How can a small helical binder hold on to a surface that mixes hydrophobic side chains, acidic groups and exposed backbone? It has to cover the nonpolar parts closely while giving the polar atoms beside them suitable partners. That is the problem posed by this site on the formate dehydrogenase F4B subunit from the Rhizobium/Agrobacterium group.

Target sequence: MSEGAPDEARFLDLVAEMQAKDSGLTSVQAALLVAAEQGIARDSKAFARIFGMAHALVLRELTTLIETRDLLHVTRRDERTMRLYYELAGGARAVIHE

Starting binder: QKKEFKSFSEFLEYARKTFHGPYSKSELETFLYLAFRLAYHIYRKRLEKKKGRKLSKKEKEKLKKKVERVAIKALLRALEKLEKQQ

Predicted complex (target, then binder):
């Protein structure tokens, strides 16, 4: 039995909280950060599959988070599948947790 | 007032019309969709682990209906919280 708030409600709360702290983030960008922090998805295809989004859209949002916002760091790139593996950059962890 | 919905799509329409928080209507729909997708993923993985096999198409549809009901209830509460913080 799960104890505490349902995972979907907690996820929504965390995404909303992050956007409140950083109003420049889109909902997808905030979701990418929360999903990476929570261990839900740390590669682009996993996120796309779990959240029902086009892989190309996920890659565009990831590029912004990595190159423009410096909130995610690429750990591995699979050229064959176009899959991008990533983790939180140090500053992103502070934003998520305060 | 308690509200019941036939589907997640109907819930999204209701939320779009009635939510007065800090998000645009398209951002709100994105939030709720992503949260629902996560709920479904979690419940499906738990059930597949319990059964020791992947779910059939019929079982997936039944699970989706159950998850819609559970997720809508939790998301309504979360939306009310967000509105009050404004």
């Amino acid at each position: 039995m799960s104890e505490g708030a349902p995972d979907e409600a907690r996820f929504l709360d965390l995404v909303a909280e992050m956007q409140a702290k950083d109003s420049g983030l889109t909902s997808v960008q905030a979701a990418l950060l929360v999903a990476a922090e929570q261990g839900i998805a740390r590669d682009s295809k996993a996120f796309a599959r779990i959240f029902g989004m086009a892989h190309a859209l996920v890659l565009r949002e990831l590029t912004t988070l990595i190159e423009t916002r410096d909130l995610l760091h690429v750990t591995r790139r699979d050229e064959r599948t176009m899959r991008l593996y990533y983790e939180l950059a140090g500053g992103a962890r502070a934003v998520i947790h305060e | 007032q308690k509200k019941e919905f036939k589907s997640f799509s109907e819930f999204l329409e209701y939320a779009r019309k009635t939510f007065h928080g800090p998000y645009s209507k398209s951002e709100l729909e994105t939030f709720l969709y992503l949260a629902f997708r996560l709920a479904y993923h979690i419940y499906r993985k738990r059930l597949e682990k319990k059964k020791g096999r992947k779910l059939s198409k019929k079982e997936k549809e039944k699970l989706k209906k159950k998850v819609e009901r559970v997720a809508i209830k939790a998301l309504l509460r979360a939306l009310e919280k967000l509105e009050k913080q404004q």

All structures and outcomes here are model predictions, untested by experiment. Each candidate is compared with the parent sequence, the best design up to that point. Residues belong to the binder unless identified as the target's.

Q: What does L38V+L82R do to the starting design?

A: The modelled interface deteriorates sharply, and no reliable binding arrangement emerges. In the parent, L38 on helix 2 rests against target F11, I40 and F51, while L82 on helix 3 meets target A16. Valine shortens one hydrophobic contact and arginine puts a charge at the other, so either could be responsible.

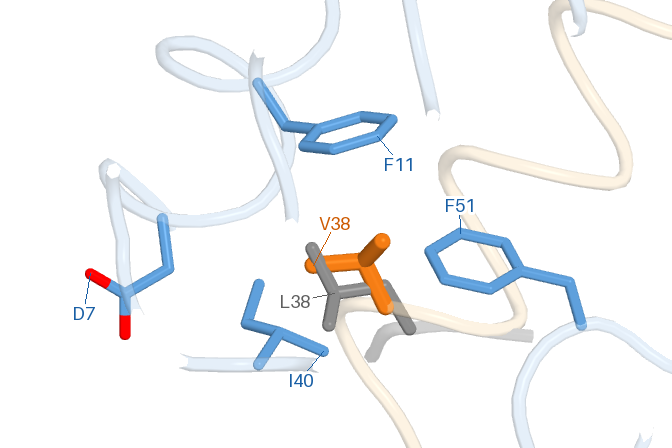
L38V beside target D7, F11, I40 and F51, with the old side chain gray, the new one orange and target residues blue. Here and below, any dashes link polar atoms that lie close in one sampled model; the text counts only contacts that most of the models share.

Q: How does R46K fare?

A: The prediction is essentially unchanged, and the parent stays. R46 on helix 2 forms a salt bridge with target D7, whereas lysine finds no lasting partner. That bridge appears to contribute little.

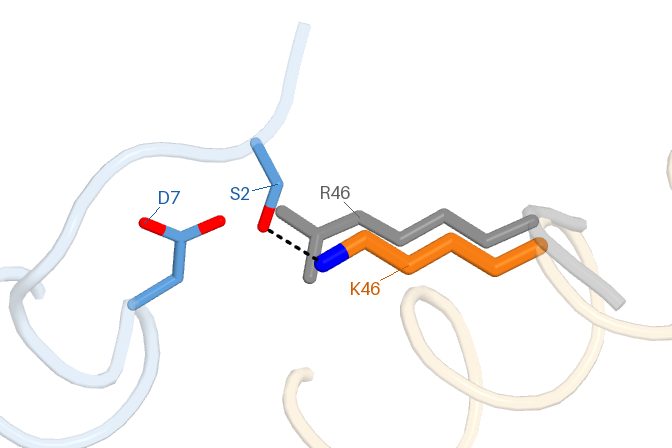
R46K with target S2 and D7.

Q: What happens with Y43R?

A: The modelled interface improves, and this candidate becomes the parent sequence. Tyrosine at this helix 2 position only grazes target E8. Arginine forms a salt bridge with it, and pairing that negative charge probably accounts for the gain.

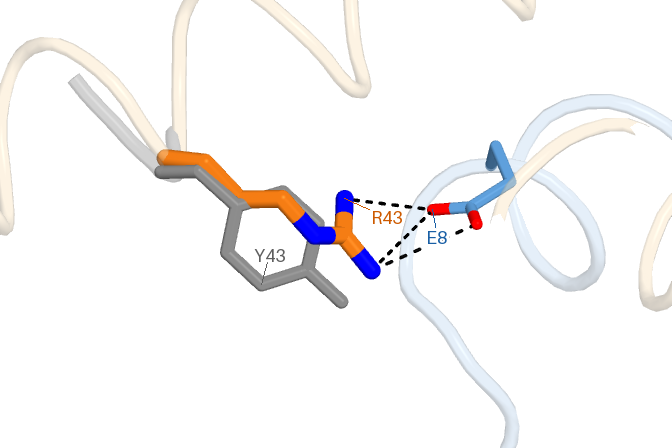
Y43R with target E8.

Q: What comes of A35Q+L38A on helix 2?

A: The result is a predicted loss. A35 has only marginal contact with target E8 and F11, while glutamine lies against target F11 and L12 and hydrogen-bonds to the latter's backbone. Alanine at 38 keeps target F11 and F51 but gives up I40. Elsewhere, E27 loses its bond to the backbone of target S27, and A74 leaves target P6 and E8. The new hydrogen bond evidently does not offset the combined costs.

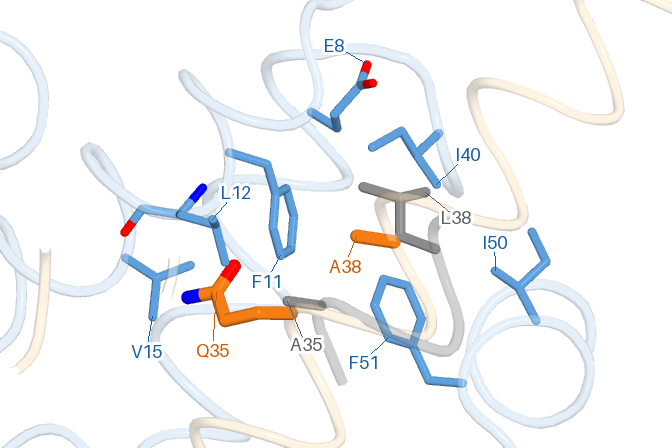
A35Q+L38A among target E8, F11, L12, V15, I40, I50 and F51.

Q: And L32F+A39E, on the same helix?

A: A large predicted loss follows, with no dependable placement of the binder. In the parent, L32 just brushes target L12, and A39 sits against target E8. Glutamate at 39 could repel that acid, although the bulkier phenylalanine might also disturb the packing.

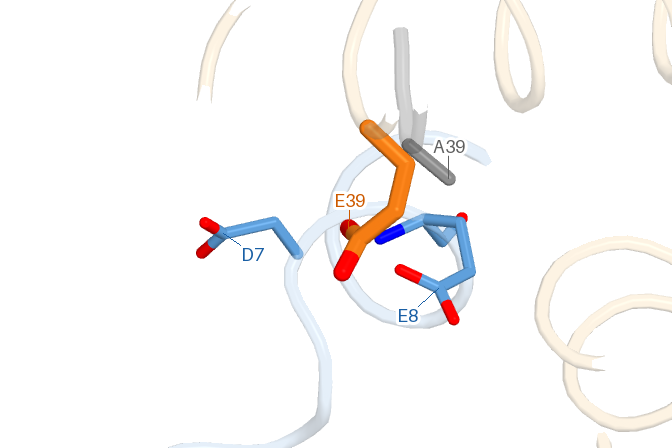
A39E near target D7 and E8, with the candidate overlaid on the earlier design's pose.

Q: What is the effect of A39V?

A: It brings a predicted gain and is carried forward. Valine contacts target E8 as alanine does, adding a little uncharged bulk that may fit better against the glutamate's carbon chain. Neighbors adjust too: L34, A35 and L38 gain contact with target S27, L12 and E8, respectively. A few interactions lapse, including the bond from E27 to the backbone of target S27.

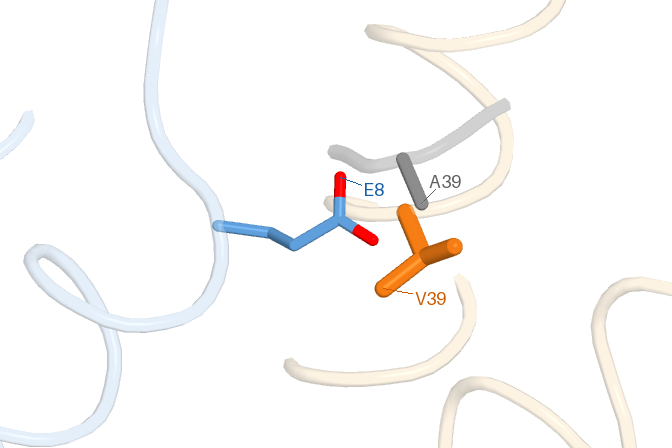
A39V with target E8.

Q: Where does Y23F+K81T lead?

A: The modelled interface deteriorates markedly. In the loop before helix 2, phenylalanine settles against target A16 and Q19, which tyrosine only skims. On helix 3, threonine loses the salt bridge that K81 makes with target D13. That missing charge pair is a plausible cause, but removal of the tyrosine hydroxyl cannot be ruled out.

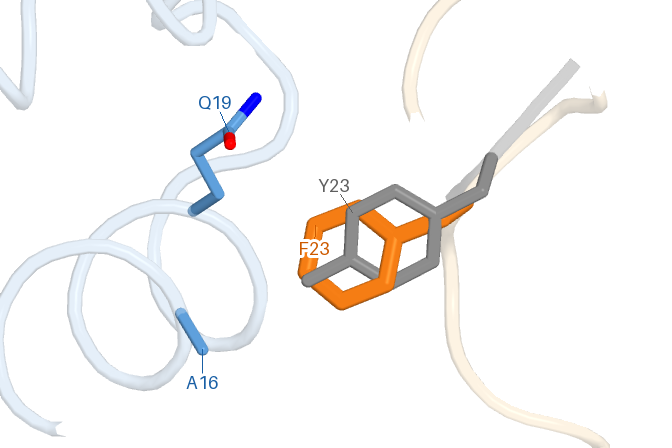
Y23F with target A16 and Q19.

Q: What does F31L change?

A: This candidate shows a predicted loss. F31 on helix 2 covers target V15 and A16, while leucine meets target L12 and V15, and the binder shifts. E27 regains its backbone bond, but the contacts that L34, A35 and L38 acquired with A39V disappear. The broad aromatic ring may help seat the helix.

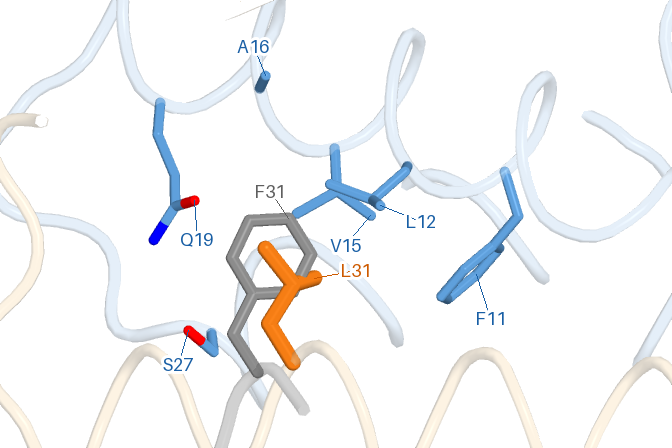
F31L among target F11, L12, V15, A16, Q19 and S27.

Q: How does the interface respond to R37K?

A: It deteriorates severely in the model, leaving no trustworthy pose. R37 on helix 2 hydrogen-bonds to the backbone of target R49 and I50 and lies against target F51. Lysine keeps the charge, so the likely deficit is arginine's flat guanidinium group, which can donate to several backbone carbonyls at once.

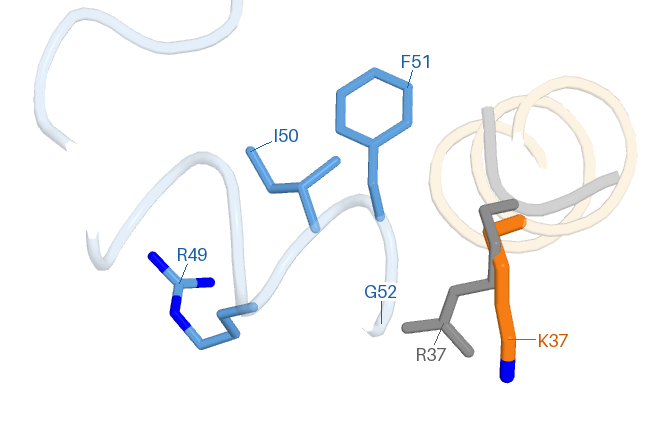
R37K with target R49, I50, F51 and G52.

Q: What follows from Y33H+A74I?

A: The modelled interface improves, making this the new parent sequence. On helix 2, Y33 touches target G52 and bonds to its backbone, whereas histidine bonds to the backbones of both target F51 and G52. On helix 3, A74 hardly reaches target L12, but isoleucine fits against target E8, A9 and L12. R37 also gains packing against target I50. Better hydrogen bonding and fuller nonpolar contact could both help, and their shares cannot be separated.

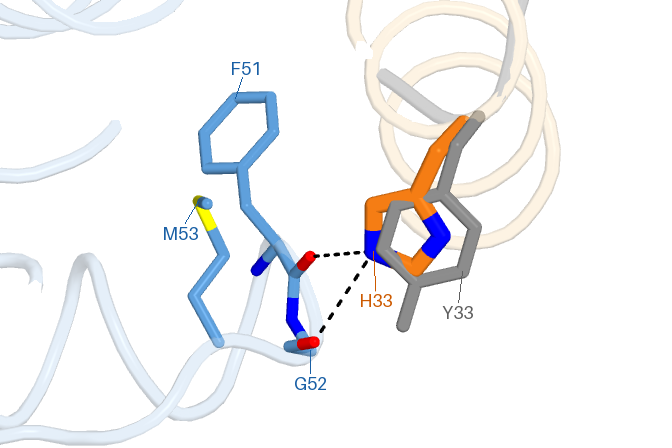
Y33H with target F51, G52 and M53.

Q: What about R37K+L38F?

A: There is a predicted loss. Lysine still touches target F51 and G52 but lacks arginine's bonds to the backbone of target R49 and I50. Phenylalanine keeps target E8, F11 and F51 while trading L12 for I40, and A78 also loses target L12. The missing bonds fit the earlier R37K result. This setback is milder, but the parent has changed too, so phenylalanine cannot be credited with softening it.

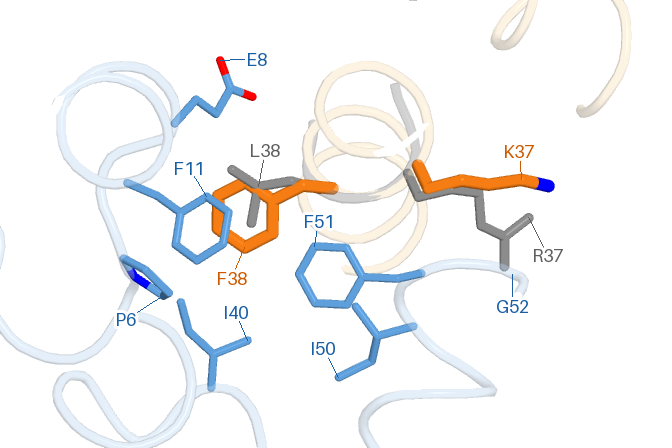
R37K+L38F among target P6, E8, F11, I40, I50, F51 and G52.

Q: What does A71G do on helix 3?

A: It causes a large predicted loss. Neither residue has a persistent target contact, so direct interactions do not explain this. Further along the helix, I74 loses target A9 and L12, and L82 loses target E17. Glycine's flexibility may unsettle the helix that presents them.

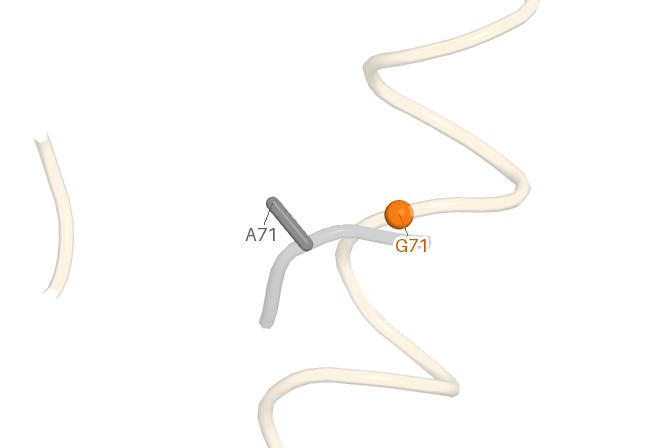
A71G, with no target residue near enough to be drawn.

Q: How does A35W turn out?

A: The modelled interface deteriorates greatly. Alanine rests against target L12, and tryptophan reaches target E8 as well. Around it, F31 exchanges target A16 for L12, L38 exchanges target L12 for I40, and R37 loses its packing against target I50. The large ring probably crowds a closely fitted part of helix 2.

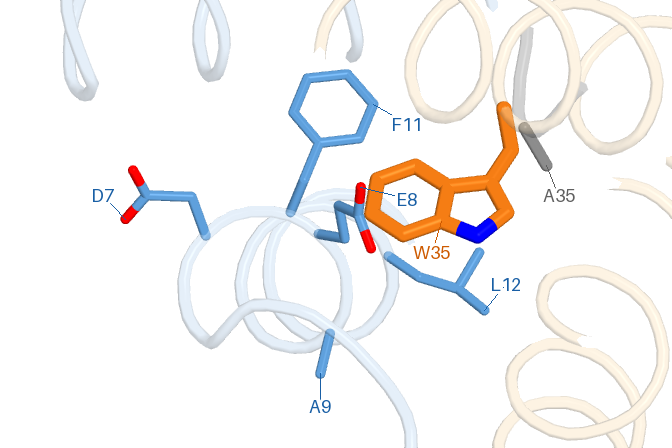
A35W among target D7, E8, A9, F11 and L12.

Q: What results from T30S+I42V?

A: The predicted loss is large, though each substitution removes just one carbon from helix 2. T30 lightly touches target S27 and V28, and serine retains only a faint contact with the former. I42 lies against target P6 and E8, while valine scarcely reaches E8. H33 also loses its bonds to the backbone of target F51 and G52. Either shortening might loosen the helix's fit.

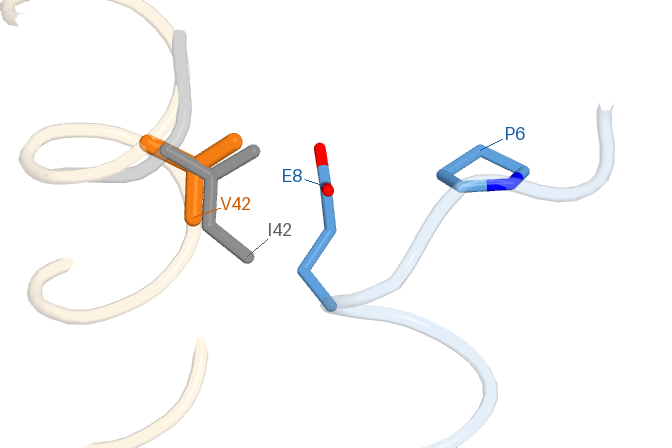
I42V with target P6 and E8.

Q: How does E27R compare with the parent?

A: The modelled interface deteriorates. E27 on helix 2 hydrogen-bonds to the side chain and backbone of target S27. Arginine bonds instead to the backbone of target S23 and L25. Despite some new contacts nearby, L34 loses target V28, and I74 and A78 lose target L12. Replacing an acceptor with a longer donor may draw the binder away from that packing.

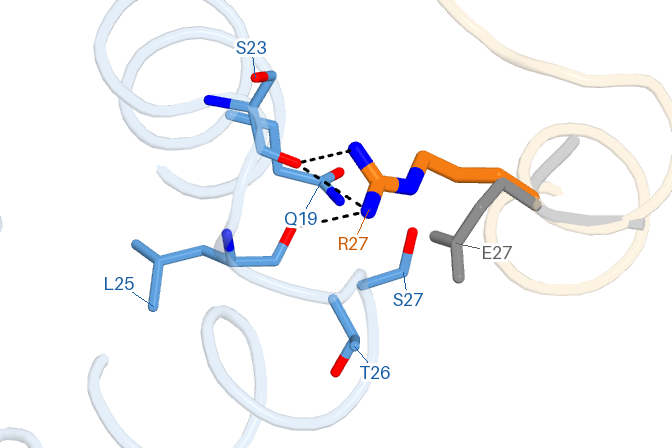
E27R among target Q19, S23, L25, T26 and S27.

Q: What happens with L82F?

A: The modelled interface holds about level, so the parent is retained. Leucine near the end of helix 3 contacts target A16, E17 and A20, while phenylalanine contacts target D13, A16 and E17. This position seems to accommodate either hydrophobic shape.

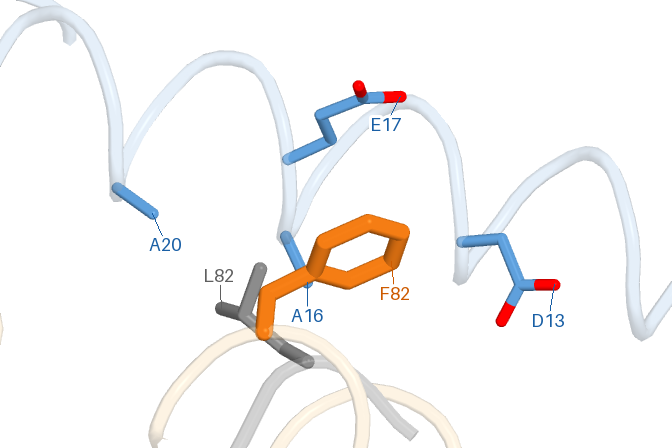
L82F with target D13, A16, E17 and A20.

Q: Which design is best overall?

A: It is the one carrying Y33H+A39V+Y43R+A74I. It represents a large predicted gain over the start, and its interface is modelled with confidence.

Final binder: QKKEFKSFSEFLEYARKTFHGPYSKSELETFLHLAFRLVYHIRRKRLEKKKGRKLSKKEKEKLKKKVERVAIKILLRALEKLEKQQ

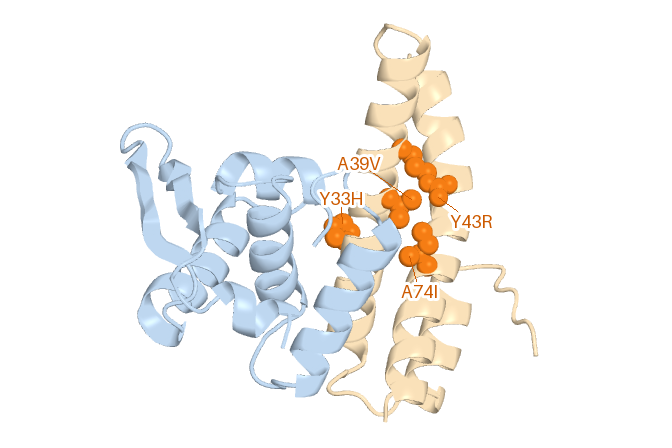
The whole final complex, with the target pale blue, the binder pale orange and side chains that differ from the start as orange spheres.

Q: What does this target want from a binder?

A: The predictions favor a closely fitted helix 2 carrying most of the interface. Its nonpolar face has aromatic F31 over target V15 and A16, L34 and L38 against target F51, small A35 beside target L12, and V39 and I42 against target E8. Helix 3 adds I74 and A78 over target L12, with leucine or phenylalanine at 82.

Among polar groups, the models favor arginine at 37 for the backbone of target R49 and I50, an acceptor at 27 for target S27, and arginine at 43 for target E8. The bridge from R46 to target D7 seems dispensable. H33 against the target backbone and K81 against target D13 also belong to the best design, although they, like I74, L38 and I42, are only varied alongside other substitutions.

The predictions argue against lysine at 37, leucine at 31, tryptophan at 35, arginine at 27 and glycine at 71. Less certainly, they discourage an acid at 39 and shorter side chains at 30, 38 or 42. Added contacts are favored only when the surrounding fit largely survives.